Scientist: A phenylalanine on a strand marks this site on a grass expansin, a protein that loosens plant cell walls. We have a nanobody against it, numbered sequentially.

The target is: MAWYGTSTAALSTALYDVGASCGQCYEIACDAARAADARWCRAATVTVTATNLCPPNPALPASGGGWCNPPRAHFDMAQPAWGQIGASYEAGIIPVLYQRVPCSPWRQGGVRFTVRGSNYFELVLVSNVGGSGSVASAWVKGTATDRTPMSRNWGANWQSFVGLAGQALTFGVTSTGGQTIVFTNVAPPNWEFGMSFISNLQFTR

The starting nanobody is: QVQLQESGGGLVQAGGSLRLSCAVSGILVSTSDMYWYRQAPGKQRELVAIIMDDGILAYADSAKGRFTISRDNTKNTVYLQMDNLKPEDTAVYYCNADHRKTDYWGQGTQVTVSS

In silico complex, binder last:
């Protein structure tokens, strides 16, 4: 998710929860007590957004390059985020402490909707989600349709198979924190595939 | 001239597998959004699977977990692997390419799943 900037991480399978963790925020610190050399740690924390899967590599052992292999909990951090907590790239990997945190301080503006697809197929990225950071369920409605449940494709991408061309689009979104917001007509009738629309509403959980 | 040619259909017992192929000429599968649709007798054509030009995949709910779309850019061919087939999968399967907002269709290949 390029628009989250450089404070991002890919999650290993153990953390990714088949895409349900996408959008969540984690505060991460180097664990100097467990590091092979405490000088590898900076005395700082970083908050990252989980953006994608760090895939397992079964050709490599978990101890030697297969860092994302199950059952290992691993954050494959973008280099600028890694550098906030790690002092030496020679370490390769560092042990970390981490916790899930609310996303709201790291979001500006409202929830964003990016619409891809073609006639009768919509692939909607729901991003810039505050609060829990992730989406549990969604539906879409065009001005000439009923509410149509969407299903998760992968990560923060939600799909539907309904004709929506030429119609203003409304999305109902329920966060993993249990909050539901209706984003009425967030995409105007002249929307085109590939466009993004920023709402004026934001999750608090 | 753009041509899409499906193959690999046939008769298969329930629980079986088939692999459909769509050989494409005139456009590159790697720069097109590629689709599999199906149409059973008396029913509307329905989407089955998509591979987008950047490699993103999508599946209709009826296909998730059983069908896999893939492509081979060197052969300019798209595949639909169909596993655990059911009689309700019986249909004519169509390959479709959306290239620069123009749709191209194959002639279809029949899949028949017997109990």
């Amino acid at each position: 998710m390029a628009w989250y900037g450089t404070s991002t991480a890919a999650l290993s399978t153990a953390l990714y929860d088949v895409g349900a963790s996408c959008g969540q925020c984690y505060e991460i610190a180097c664990d100097a007590a467990r590091a092979a050399d405490a000088r590898w740690c900076r005395a700082a924390t970083v908050t990252v957004t989980a953006t994608n899967l760090c895939p397992p590599n079964p050709a490599l052992p978990a101890s030697g390059g297969g860092w994302c292999n199950p059952p290992r909990a691993h954050f494959d951090m973008a280099q600028p985020a890694w550098g906030q907590i790690g002092a030496s790239y020679e370490a390769g990997i560092i042990p970390v402490l981490y916790q899930r945190v609310p996303c709201s301080p790291w979001r500006q503006g409202g929830v964003r909707f990016t619409v891809r697809g073609s006639n009768y197929f919509e692939l909607v990225l729901v991003s810039n989600v505050g609060g829990s950071g992730s989406v549990a369920s969604a539906w879409v409605k065009g001005t000439a349709t009923d509410r149509t449940p969407m299903s998760r494709n992968w990560g923060a991408n939600w799909q539907s198979f309904v004709g929506l061309a030429g119609q203003a689009l409304t999305f109902g979104v329920t966060s993993t924190g249990g909050q539901t917001i209706v984003f009425t007509n967030v995409a105007p009738p002249n929307w085109e595939f590939g466009m993004s629309f920023i709402s004026n509403l934001q999750f608090t959980r | 001239q753009v041509q899409l040619q499906e193959s690999g259909g046939g008769l298969v017992q329930a629980g079986g597998s088939l692999r459909l192929s769509c050989a494409v000429s005139g456009i590159l599968v790697s720069t097109s959004d590629m689709y599999w649709y199906r149409q059973a007798p008396g029913k509307q054509r329905e989407l089955v699977a998509i591979i987008m030009d950047d490699g993103i995949l999508a599946y209709a709910d009826s296909a998730k977990g059983r069908f896999t779309i893939s492509r081979d850019n060197t052969k300019n061919t798209v595949y639909l692997q169909m596993d655990n087939l059911k009689p309700e999968d019986t249909a004519v399967y169509y390959c479709n390419a959306d290239h620069r907002k123009t749709d191209y269709w194959g002639q279809g290949t029949q899949v028949t799943v017997s109990s």

Colleague: That residue is the target's Phe121. All structures and binding effects here are computed, not measured.

Scientist: Every edit is to the nanobody. What about Y35I, D54S and A58Q? Tyr35 hydrogen-bonds to the target's Ser118, Asp54 forms a salt bridge with Arg116, and Ala58 rests against Phe121.

Colleague: The calculation disfavors this design, and its placement is uncertain. Losing the charge pair or crowding Phe121 could be responsible.

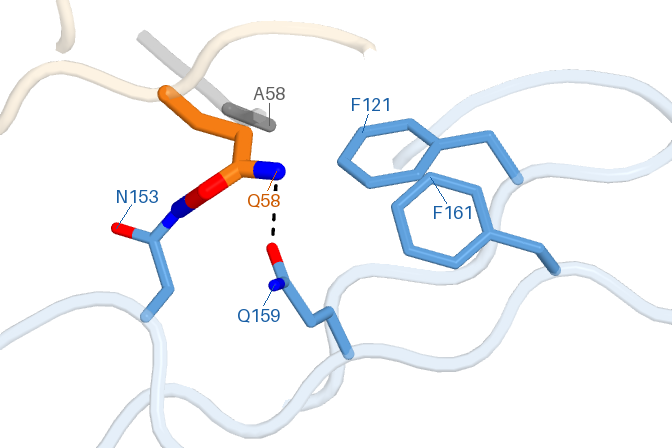
A58Q near Phe121, Gln159 and Phe161, with the old side chain gray, the new one orange and target residues blue. In every panel, a dashed line is a polar contact in that particular model; the discussion ignores those that don't recur across predictions.

Scientist: And M52F with D98K? Met52 lies against the target's Arg116, while Asp98 grazes Ser118.

Colleague: The score is essentially unchanged, so the start remains the running best. Phe52 spreads over Arg116, Gly117, Phe121 and Leu123, but the nanobody's Leu47 leaves Phe161. Gains and losses may cancel.

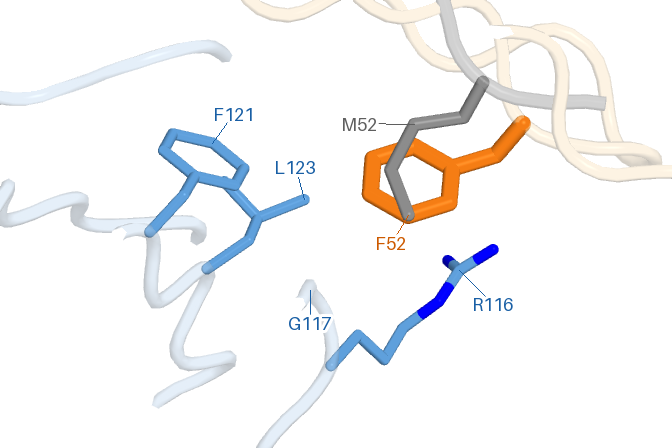
M52F near the target's Arg116, Gly117, Phe121 and Leu123.

Scientist: What of D53W and D54H? Asp53 brushes the target's Arg116, and Asp54 pairs with it.

Colleague: They are predicted to impair binding, leaving no reliable pose. Removing both negative charges from CDR2 here probably deprives the arginine of a partner.

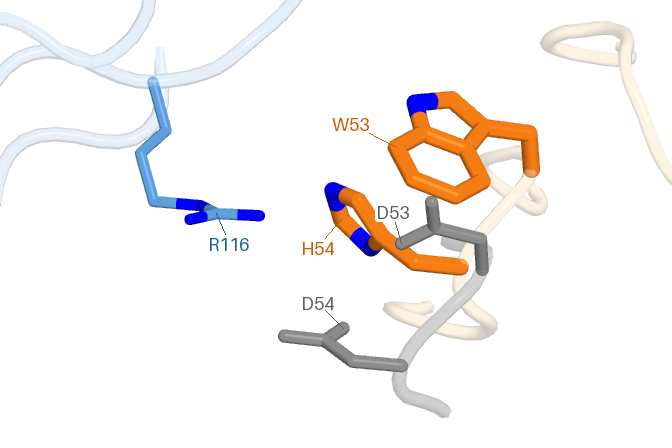
D53W and D54H near the target's Arg116.

Scientist: How about Y35Q and A58Q, changing the residues that meet the target's Ser118 and Phe121?

Colleague: That design is inferior by the score, with no dependable placement. Asp54 is intact, so perhaps glutamine is too long and polar for position 58, though Y35Q may contribute.

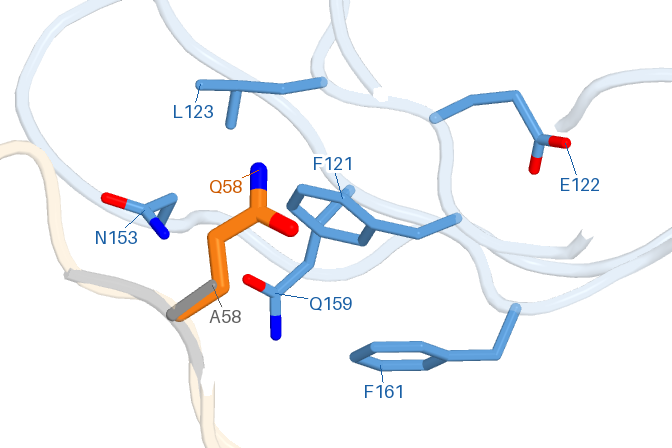
A58Q, overlaid on the earlier pose, near the target's Phe121, Gln159 and Phe161.

Scientist: Suppose M52F comes with L57I and D98N. Met52 meets the target's Arg116, Leu57's backbone bonds to Asn153, and Asp98 skims Ser118.

Colleague: Expected affinity stays about level. Phe52 covers Gly117 and Leu123, Ile57 only brushes Asn153, and Asn98 has no lasting contact. Position 52 seems to accept a ring without benefiting.

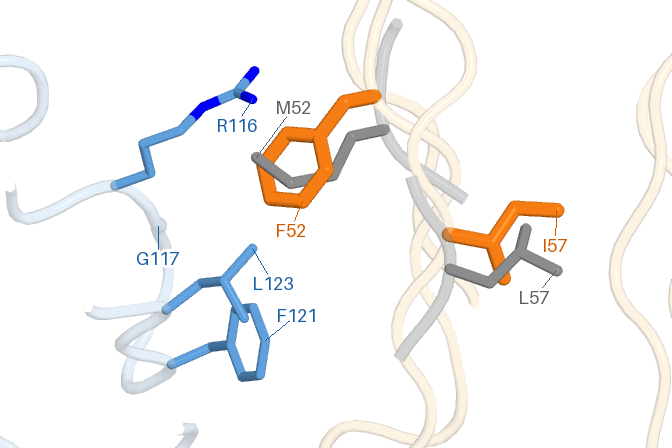
M52F and L57I, with the target's Arg116, Gly117, Phe121 and Leu123.

Scientist: And I56L with L57V? Ile56 leans on the target's Trp154, beside Leu57's bond to Asn153.

Colleague: The calculation has no real preference. Leu56 sits against Leu123, and Val57 keeps the bond, plausibly because it runs through the backbone.

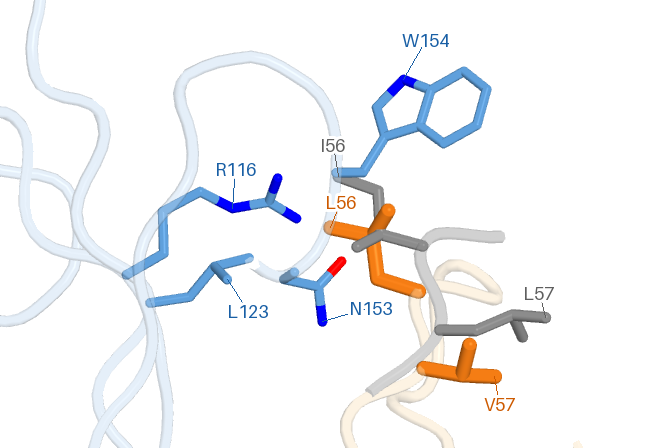
I56L and L57V near the target's Arg116, Leu123, Asn153 and Trp154.

Scientist: What do M52E and Y59T do? Met52 contacts the target's Arg116, and Tyr59's backbone bonds to Gln159.

Colleague: They are expected to reduce affinity, and the pose becomes unreliable. Glutamate might suit arginine, but it may also bury a charge beside the hydrophobic Phe121 and Leu123.

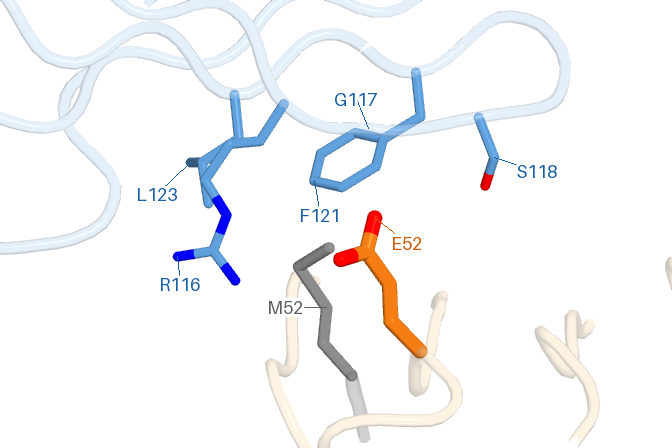
M52E near the target's Arg116, Phe121 and Leu123.

Scientist: How do I50F and I56V fare? These isoleucines touch the target's Phe121 and Trp154, respectively.

Colleague: The calculation disfavors the pair and cannot place the nanobody convincingly. A ring at 50 could crowd Phe121, or valine at 56 could leave a gap.

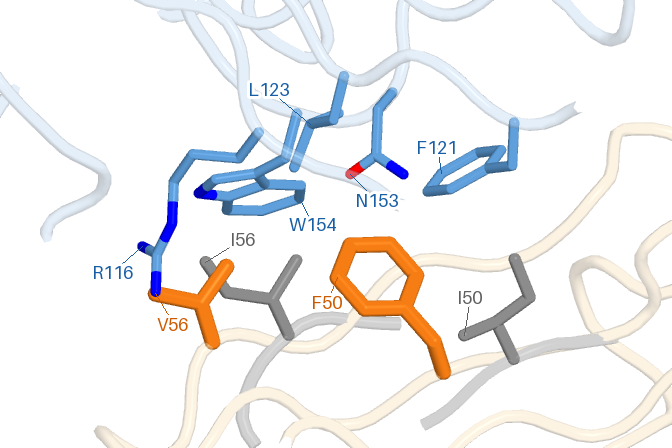
I50F and I56V near the target's Phe121, Leu123 and Trp154.

Scientist: What about I56H and A58M, again replacing contacts with the target's Trp154 and Phe121?

Colleague: Binding is predicted to be impaired, with no trustworthy pose. Methionine is nonpolar, so any trouble at 58 may be size, although the more polar His56 could also matter.

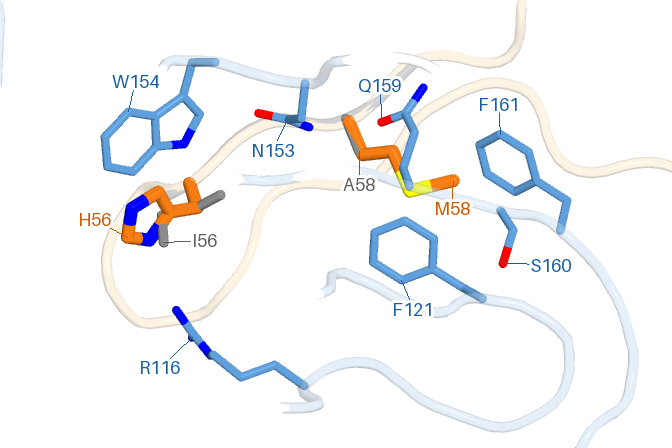
I56H and A58M, overlaid on the earlier pose, near the target's Phe121, Trp154 and Phe161.

Scientist: And I56M with A58Q, at those same contacts?

Colleague: This is inferior by the score, and its placement is doubtful. Every design enlarging Ala58 so far loses, suggesting a tight space, but none changes it alone.

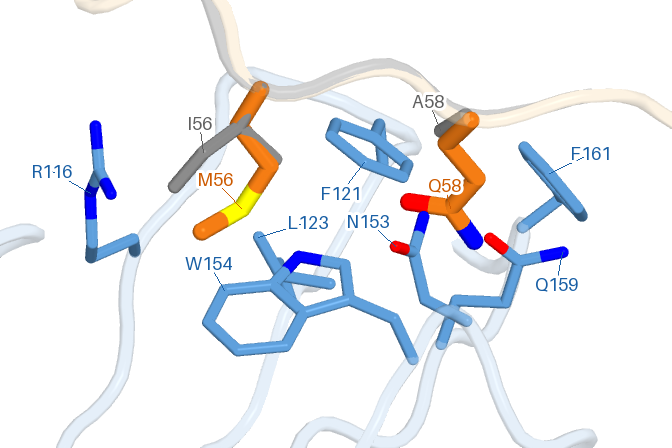
I56M and A58Q, overlaid on the earlier pose, near the target's Phe121, Trp154 and Phe161.

Scientist: What happens with Y35V and D103E? Tyr35 in CDR1 bonds to the target's Ser118, while Asp103 in CDR3 has no persistent contact.

Colleague: They are predicted to improve binding greatly, and this becomes the running best. Val35 just grazes Ser118, and Glu103 brushes Ser118 and Asn119. The nanobody's Tyr37 now hydrogen-bonds to Ser118 and the backbone of Asn119, while Tyr59 loses its bond to Gln159. A smaller residue at 35 may let Tyr37 approach, though either edit could be responsible.

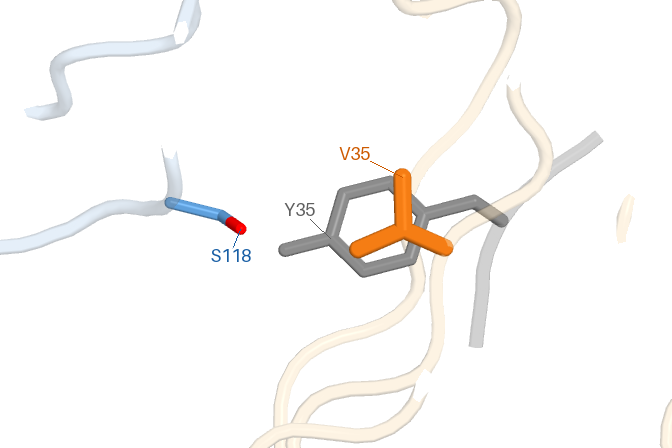
Y35V beside the target's Ser118.

Scientist: From there, what about V35I and D53N? Val35 skims the target's Ser118, and Asp53 now forms a salt bridge with Arg116.

Colleague: The score hardly moves, so neither is kept. Ile35 still skims Ser118, and Asn53 loses the bridge. Asp54 may suffice for the arginine, or new bonds from Asp98 to Ser118 and Glu103 to Asn119 may compensate.

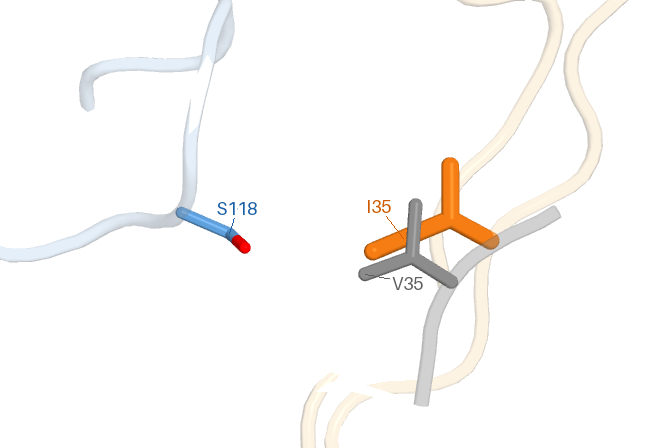
V35I beside the target's Ser118.

Scientist: And L28T, H99R and R100K? None of the old residues touches the target consistently.

Colleague: The calculation favors this design, making it the running best. The new residues make no lasting contact either, but Asp98 takes over from Tyr37 in bonding to the target's Ser118, and Leu47 leaves Phe121. The contacts don't clearly explain the gain.

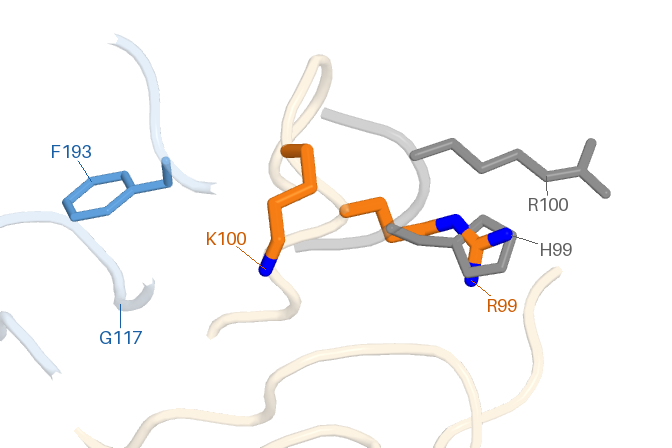
H99R and R100K, with the old binder overlaid on the new pose and the target's Gly117 and Phe193.

Scientist: What of D33A and Y59L? Asp33 brushes the target's Gly117, and Tyr59 only grazes Phe161.

Colleague: They are expected to enhance affinity, and both carry forward. Ala33 makes no regular contact, and Leu59 still grazes Phe161. Elsewhere, the nanobody's Met52 reaches Phe121 and Lys101 forms a salt bridge with Glu192, so the benefit may be indirect.

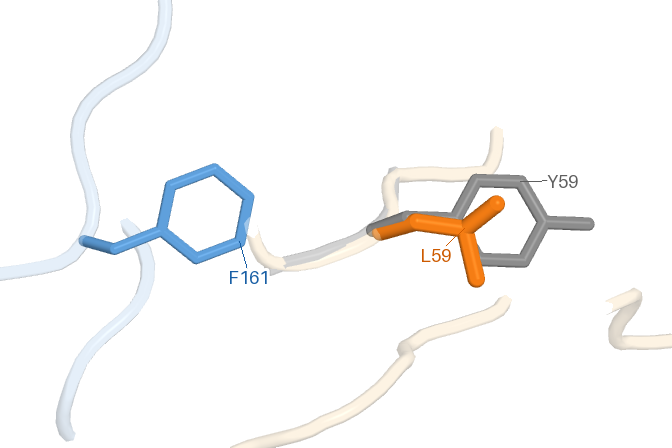
Y59L beside the target's Phe161.

Scientist: How about V35Y, R99H and E103K? Val35 skims the target's Ser118, Arg99 has no stable contact, and Glu103 hydrogen-bonds to Asn119.

Colleague: That design is inferior to the running best by the score. Tyr35 bonds to Ser118 and the backbone of Asn119, while Lys103 merely rests against Asn119. Tyr37 loses its bond to that residue, and Met52 and Asp53 lose their hold on Arg116. The tyrosine's bulk may shift the nanobody, though the charge reversal could also hurt.

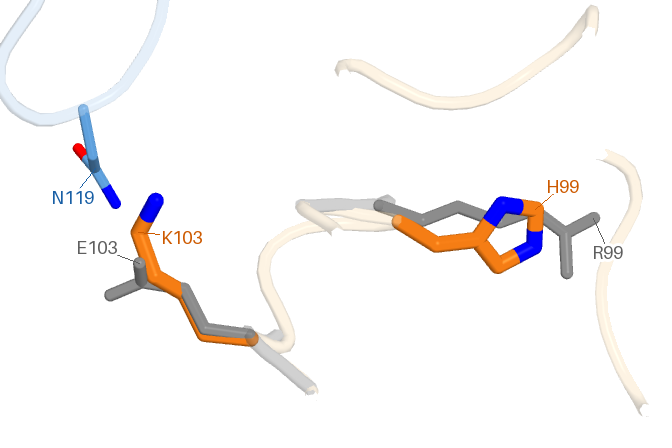
R99H and E103K, with the old binder overlaid on the new pose and the target's Asn119.

Scientist: And L57I with D98Y? Leu57's backbone bonds to the target's Asn153, and Asp98 bonds to Ser118 and lies against it.

Colleague: Predicted binding is about the same, so the running best stands. Ile57 keeps the backbone bond. Tyr98 trades its hydrogen bond for contact with Phe193 while staying against Ser118, apparently an even exchange.

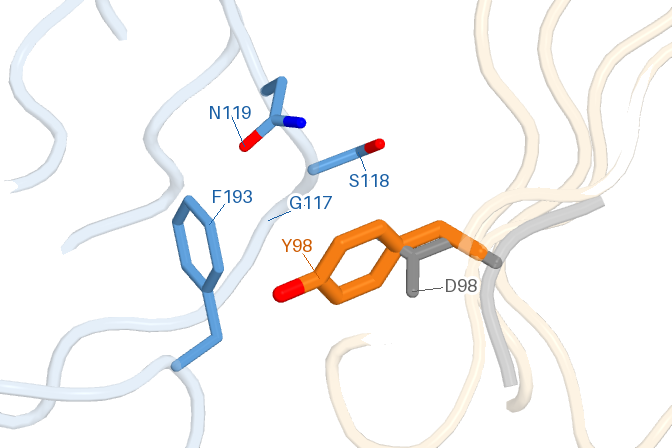
D98Y near the target's Gly117, Ser118, Asn119 and Phe193.

Scientist: Which design is best overall?

Colleague: The one carrying L28T, D33A, Y35V, Y59L, H99R, R100K and D103E. It is far superior to the start by the score, and its interface is confidently predicted.

Its sequence is: QVQLQESGGGLVQAGGSLRLSCAVSGITVSTSAMVWYRQAPGKQRELVAIIMDDGILALADSAKGRFTISRDNTKNTVYLQMDNLKPEDTAVYYCNADRKKTEYWGQGTQVTVSS

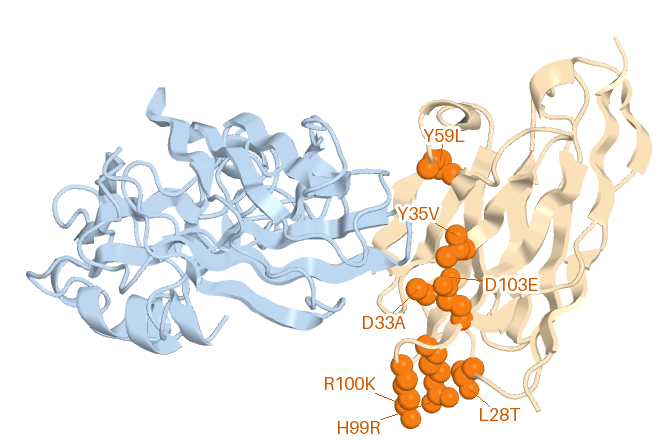
The whole final complex, with the target pale blue, the nanobody pale orange and side chains differing from the start as orange spheres.

Scientist: So what does this target want from a binder?

Colleague: The predictions favor a nonpolar patch, with the nanobody's Leu47, Ile50, Met52, Ile56 and small Ala58 covering the target's Tyr120, Phe121, Leu123 and Phe161. They favor acidic residues at 53 and 54 facing Arg116, and Lys101 facing Glu192. Position 57 bonds to Asn153 through its backbone and accepts leucine, isoleucine or valine. Around the target's Ser118 and Asn119, Tyr37, Asp98 and Glu103 supply hydrogen bonds, with valine or isoleucine at 35.

They argue against enlarging 50 or 58, putting glutamate at 52, removing Asp54 or restoring Tyr35. Each warning is an inference, because those edits always come in combination.